# A nanobody against a MoaD/ThiS family protein

The starting design was a 122-residue nanobody, set against the strands of a MoaD/ThiS family protein and their adjoining loops.

Target sequence: MNQIIKVKIAASRQWKELEFKAGMRVKDVLETLRYHPASIALTSLNGTQSDENAELKDGDELIFVPSIGGG

Starting nanobody: QVQLQESGGGSVQAGGSLKLSCAASGRFSRLLIIGWFRQAPGQDREFVATIDRGGNTYYADSVKGRFTISRDNAKNTGYLQMNSLKPEDTAVYYCAAVVARADDDGTRDLYWGQGTQVTVSS

Here is the predicted structure of the unmutated complex.
């Protein structure tokens, strides 16, 4: 059983896989991707809107839309 | 593939109202999150509003109390009612949607519309 999080940033065609660790939150994923939470306009966690403090589970899917026009 | 088509843009005087629509079509099983973003010339794209499948809504502070997002799941369509419009609301408005793909494996994806112009004159 792999412990991973799937992440997509808007306009990207590919999902990234990140290692999941217990206690991991959305903001930890953003830090890994080098995005400040304030630069994110939309966070989708498994198809539901969420915020930077939401705790993740193994296999979760995140989609981020940045607030800056670079996609 | 999923297509998003915006409509309802146009020109209006300050204080006026417009209603934008975003219709989703193509191959998908469920429309999960519908949202609106806008971009004025020379500015970054700005979040406006989103609505998820459960009906929860989120708004940028700049539009709270003036704009209302809603959705009609039977028509796979989202709406943005824009009241008390100001010249500062002038922008191209883009629909965005997170959908579940038709193959039912739980894969989710994000799509964008082409944008619709909203112009608010004083």

Numbering is sequential along each chain. All structures were computed, and each mutation's effect was inferred from the modelled interface rather than measured.

The binder's CDR1 and CDR2 met the target loop running from Asn46 to Gln49. CDR3 lay over the target's Ala10, Ile63 and Val65 and formed salt bridges with its Lys8 and Glu61, while framework residues covered Ala41, Val65 and Ile68. Each trial altered the working design, the best one found up to that point.

## Trial 1: I33L

Bearing the I33L mutation, the binder was predicted to bind less strongly. Ile33 in CDR1 had rested against the target's Ser44, Gly47, Thr48 and Gln49. Leucine branches farther from the backbone and may have fitted this surface less well, but the complex was too uncertain to tell. Ile33 stayed.

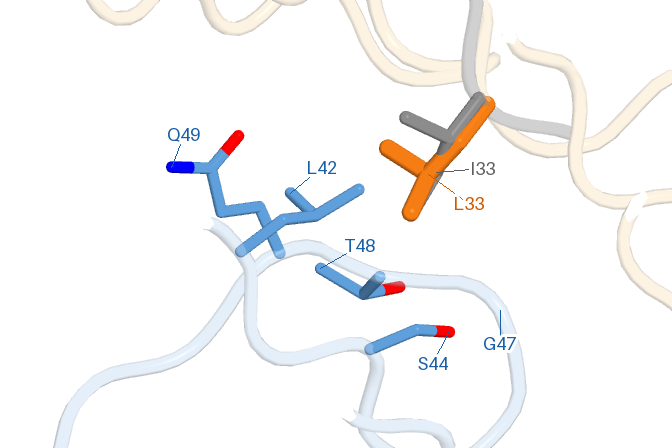
I33L beside target Ser44, Gly47 and Gln49, with the old side chain gray, the new one orange and target residues blue. Each close-up shows one of several predicted models, with close polar atoms joined by dashes; only those that persist from model to model count as bonds in the text.

## Trial 2: R108H

Relative to the working design, R108H made a better predicted binder. Arg108 in CDR3 had formed a salt bridge with target Glu61 and a hydrogen bond to the Asn46 backbone. Histidine hydrogen-bonded to Ser44 and Glu61 and nestled against Asn46, Gly47 and Ile63. A compact polar ring apparently suited this site better than a long charged chain. R108H was carried forward.

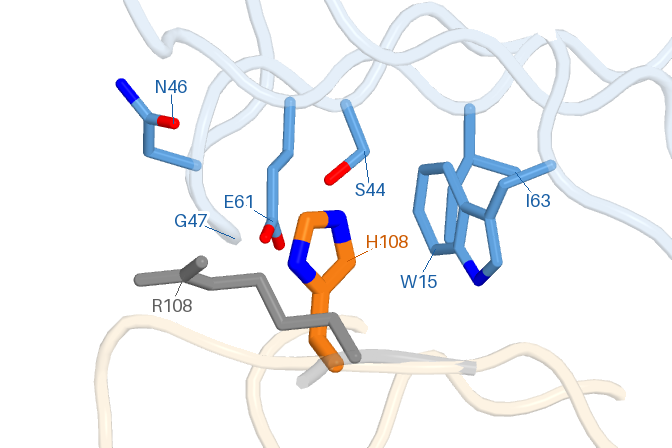
R108H among target Ser44, Asn46, Gly47, Glu61 and Ile63.

## Trial 3: L110P

The L110P variant showed greatly reduced predicted binding. Leu110 in CDR3 had covered the target's nonpolar Ala10, Ile63 and Val65, and no reliable placement emerged for the variant. Proline has less reach and constrains the backbone, either of which could have contributed. Leucine was retained.

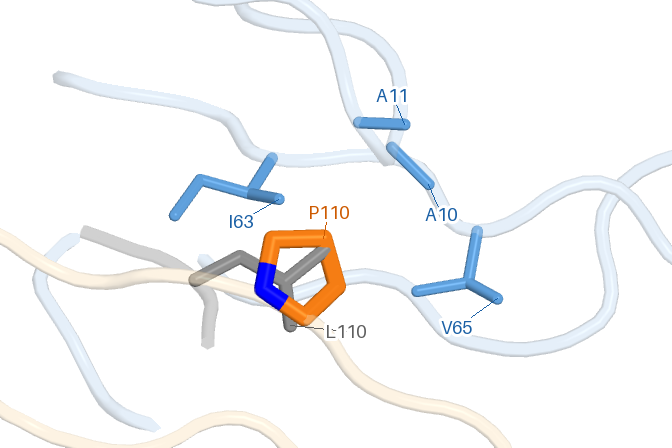
L110P near target Ala10, Ile63 and Val65.

## Trial 4: D109Y

With D109Y, the binder was expected to bind much less strongly. Asp109 in CDR3 had formed a salt bridge with target Lys8, which neutral tyrosine cannot do. The lost charge pairing was a plausible cause, although the variant could not be positioned with confidence. Asp109 remained.

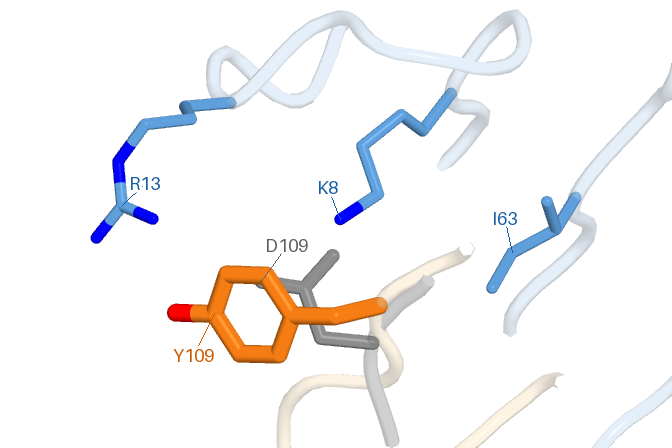
D109Y near target Lys8, Arg13 and Ile63.

## Trial 5: Y58K

Compared with the working design, Y58K gave a better binder in the model. Tyr58 in CDR2 had leaned on target Gln49, whereas lysine hydrogen-bonded to the backbone of Ala41. Its flexible chain and terminal amine are well suited to reaching a backbone carbonyl, which probably outweighed the lost packing. Y58K joined R108H.

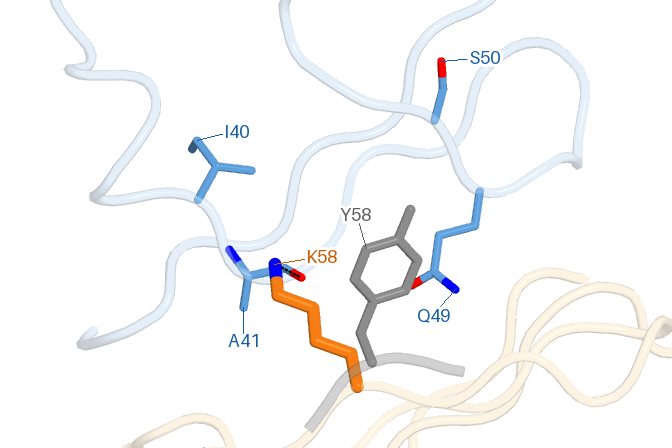
Y58K with target Ala41 and Gln49.

## Trial 6: L32N

The L32N variant showed greatly improved predicted binding. Leu32 in CDR1 had simply touched target Gly47; asparagine kept that contact and added a hydrogen bond to its backbone. Glycine leaves its main chain accessible, so a short amide was a natural partner.

The interface also shifted, so that bond may not explain the whole gain. Binder Arg45 reached target Gly71, while binder Val98 and His108 left Ile63, and His108 lost its bond to Ser44. L32N was adopted.

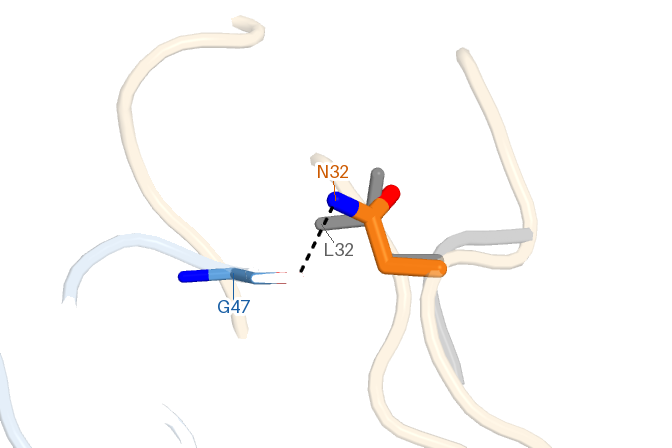
L32N beside target Gly47.

## Trial 7: D109G

Carrying D109G, the binder was predicted to bind far more weakly. Glycine gave up the salt bridge to target Lys8 and only grazed Ile63, and binder His108 no longer packed against Glu61. With both a bulky and a minimal replacement faring badly, missing charge seemed a likelier explanation than size. Aspartate was kept.

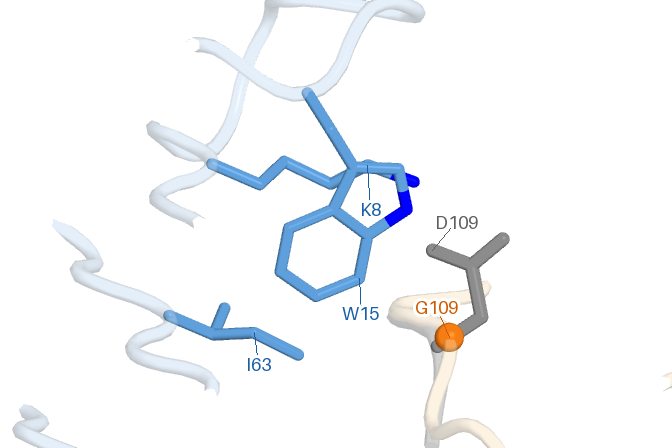
D109G near target Lys8, Trp15 and Ile63.

## Trial 8: L110K

Against the working design, L110K made a much poorer predicted binder. Leucine's contacts with target Ala10, Ile63 and Val65 disappeared, lysine found no lasting partner, and the nanobody settled in a different orientation. Burying a charge on this nonpolar patch was presumably too costly. Leu110 stayed.

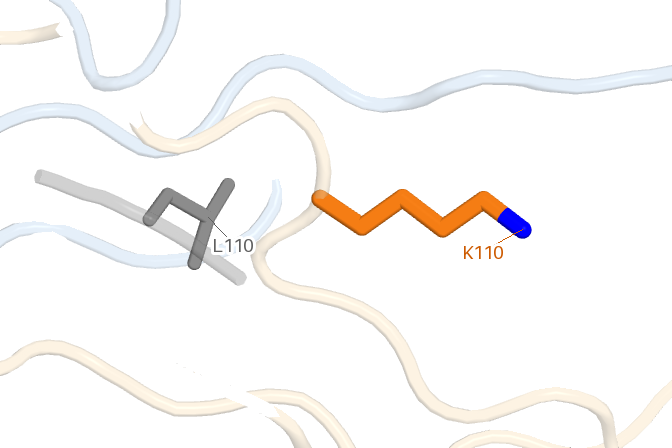
L110K, with the previous binder superimposed on the new pose and no target residue near enough to draw.

## Trial 9: L110P

The L110P variant, now including Y58K and L32N, again showed sharply reduced predicted binding. Proline touched target Lys8, Ala10 and Ile63 but missed Val65. Binder Arg101 came close to the similarly charged Lys8, and framework residues Arg45 and Phe47 lost contacts with the target's tail at Ser67, Gly69 and Gly71. The disturbance thus seemed to spread well beyond CDR3, and the mutation was dropped.

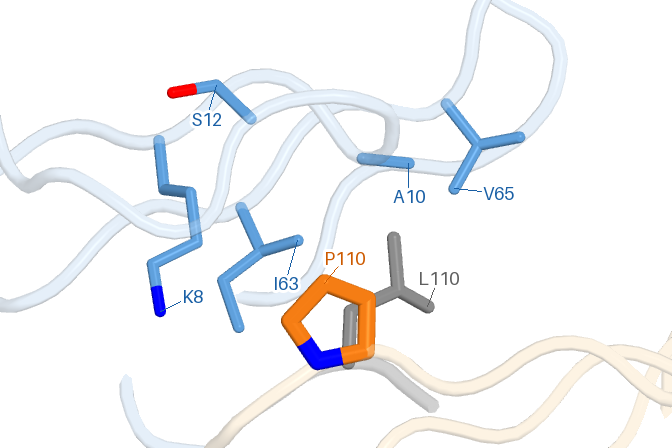
L110P among target Lys8, Ala10, Ile63 and Val65.

## Trial 10: H108R

Bearing the H108R reversion, the binder was expected to bind much less strongly. Arginine restored the salt bridge with target Glu61 but lacked histidine's contact with Gly47 and the backbone hydrogen bond to Glu61. Binder Arg45 also left Gly71, and new CDR1 and CDR2 contacts with target Thr48 and Gln49 did not compensate. Fit apparently mattered more than charge here, so His108 remained.

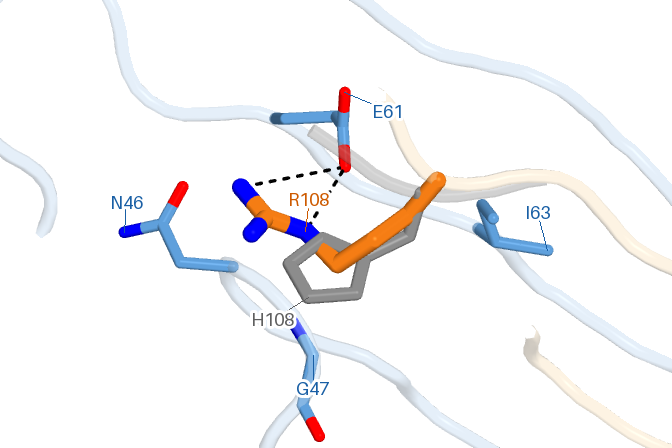
H108R beside target Asn46, Gly47 and Glu61.

## Trial 11: D109L

Relative to the working design, D109L made a poorer binder in the model. Leucine resembles aspartate in shape but has no charge, and it merely brushed target Lys8 and Ile63. Binder Phe37 gained contact with Ala41, while Arg45 lost Gly71. The missing salt bridge was again the likely cost, and Asp109 stayed.

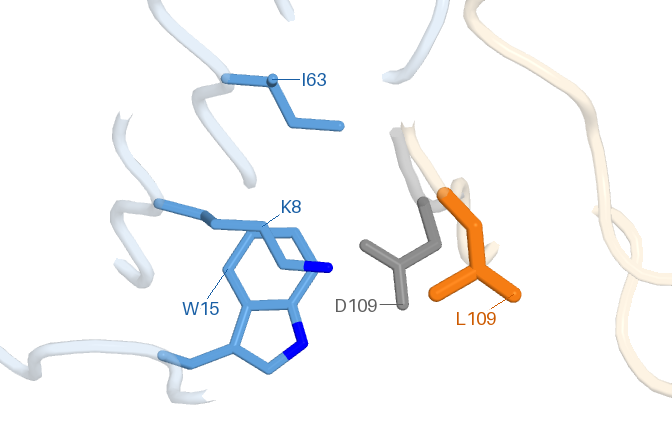
D109L near target Lys8, Trp15 and Ile63.

## Trial 12: V98L

The V98L variant showed a large fall in predicted binding. Val98 in CDR3 had sat against target Ser44; the longer leucine reached Gly47 and Ile63 instead. Binder Phe37 gained Ala41, but Leu110 lost Ile63, His108 lost its backbone bond to Glu61, and Arg45 lost Gly71. The extra bulk appeared to displace useful neighbors, and valine was retained.

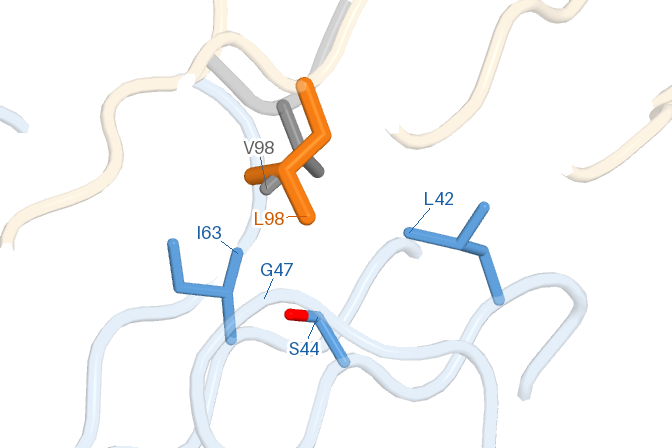
V98L among target Ser44, Gly47 and Ile63.

## Trial 13: D52Q

With D52Q, the binder was predicted to bind less strongly. Asp52 in CDR2 had scarcely reached target Gln49, whereas glutamine lay against it and hydrogen-bonded to its backbone. However, binder Thr50 parted from Leu42 and Arg45 from Gly71, suggesting that the local gain unsettled the wider fit. Asp52 was kept.

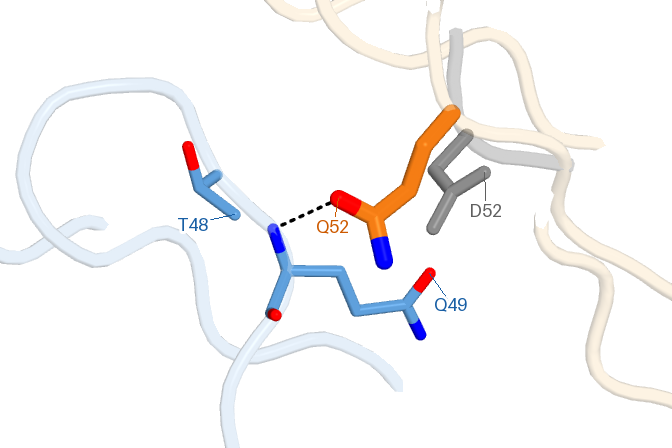
D52Q beside target Thr48 and Gln49.

## Trial 14: D52I

Compared with the working design, D52I gave a far poorer predicted binder. Isoleucine pressed against target Gln49 without a hydrogen bond, while binder Thr50 again lost Leu42 and His108 lost its packing against Glu61. Both larger replacements may have crowded this polar spot, though both also removed a negative charge. Aspartate remained.

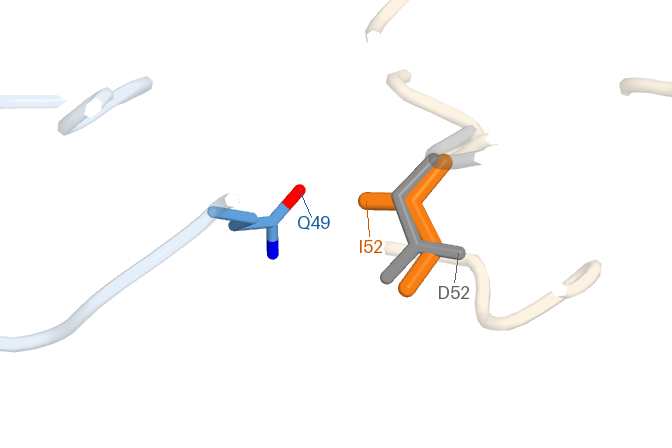
D52I beside target Gln49.

## Trial 15: D109I

The D109I variant showed much weaker computed binding. Isoleucine traded the salt bridge with target Lys8 for a glancing contact with Ile63, and binder Ile33 gained contact with Thr48. Like the other uncharged replacements, it seemed unable to make up for the lost ion pair, and it was not adopted.

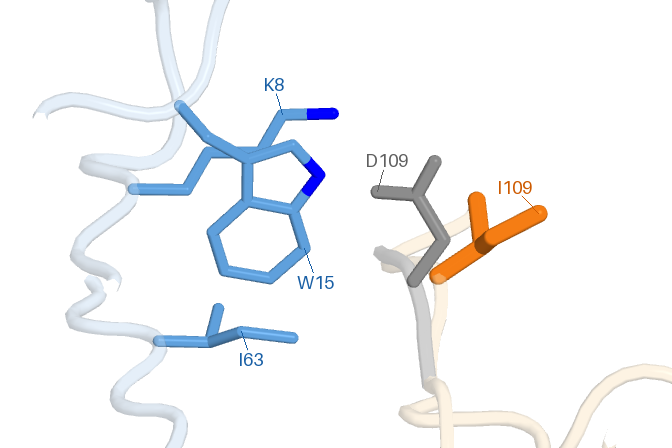
D109I near target Lys8, Trp15 and Ile63.

## Trial 16: G106R

Bearing G106R, the binder was predicted to bind with about the same strength. Gly106 in CDR3 had made only marginal contact with target Glu61, and arginine did no more, despite its complementary charge. The position probably lay too far toward the edge of the interface to matter. Glycine stayed.

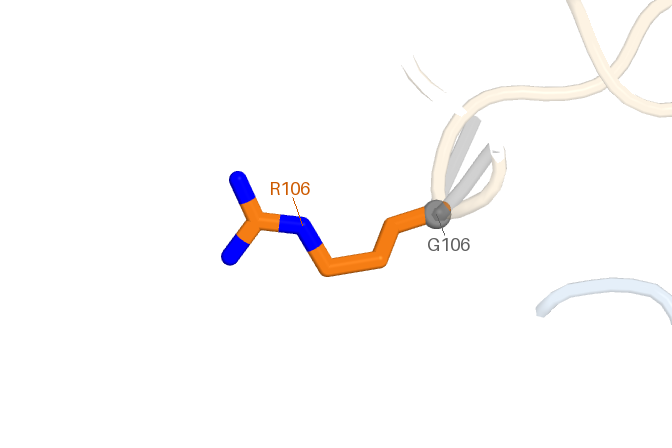
G106R, with no target residue near enough to draw.

## Trial 17: H108Y

Relative to the working design, H108Y made a poorer predicted binder. Tyrosine still lay against target Asn46 and Gly47 but lost all of histidine's contact with Glu61, hydrogen bonds included. A ring alone was evidently insufficient; histidine's smaller size and ring nitrogens probably mattered. His108 was retained.

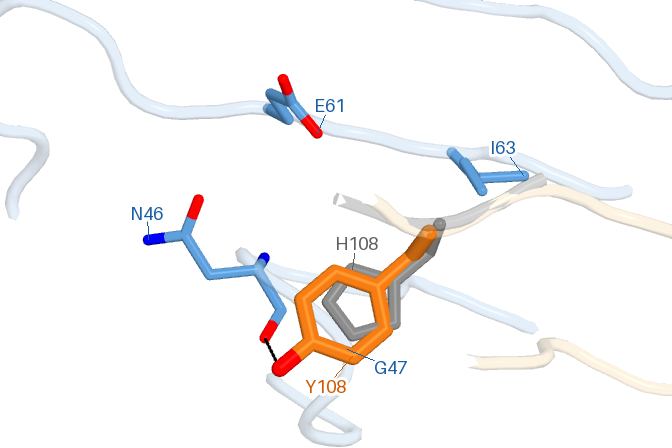
H108Y near target Asn46, Gly47 and Glu61.

## The resulting design and the target's preferences

The best design overall carried L32N+Y58K+R108H. Its interface was modelled with confidence, and its predicted binding was far better than that of the start.

Final nanobody: QVQLQESGGGSVQAGGSLKLSCAASGRFSRLNIIGWFRQAPGQDREFVATIDRGGNTKYADSVKGRFTISRDNAKNTGYLQMNSLKPEDTAVYYCAAVVARADDDGTHDLYWGQGTQVTVSS

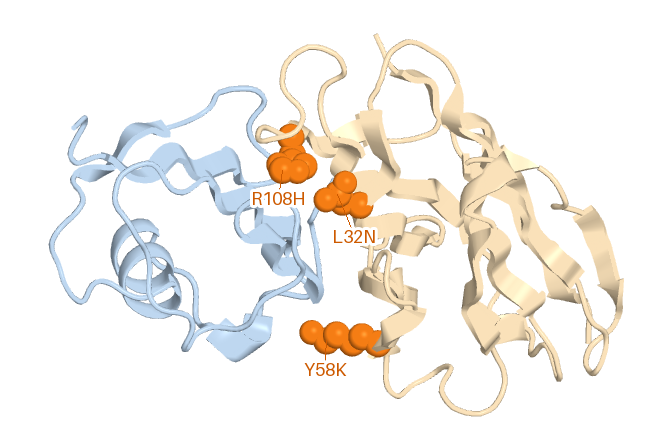
The final complex, with the target pale blue, the binder pale orange and the mutated side chains as orange spheres.

The predictions favored polar side chains able to reach the target's backbone: binder Asn32 at Gly47 and Lys58 at Ala41. In CDR3 they favored a compact hydrogen-bonding histidine at 108 against target Glu61, a negative charge at 109 against Lys8, and nonpolar leucine at 110 over Ala10, Ile63 and Val65. Beta-branched Ile33 and Val98 were preferred beside target Ser44. The binder's framework residues Phe37, Asp44, Arg45, Phe47 and Trp112 lined the target from Val65 to its tail, though none was varied.

The predictions argued against uncharged residues at binder position 109, proline or lysine at 110, arginine or tyrosine at 108, leucine at 33 or 98, and larger neutral residues at 52. They also disfavored adding a local contact at the expense of the packing around it.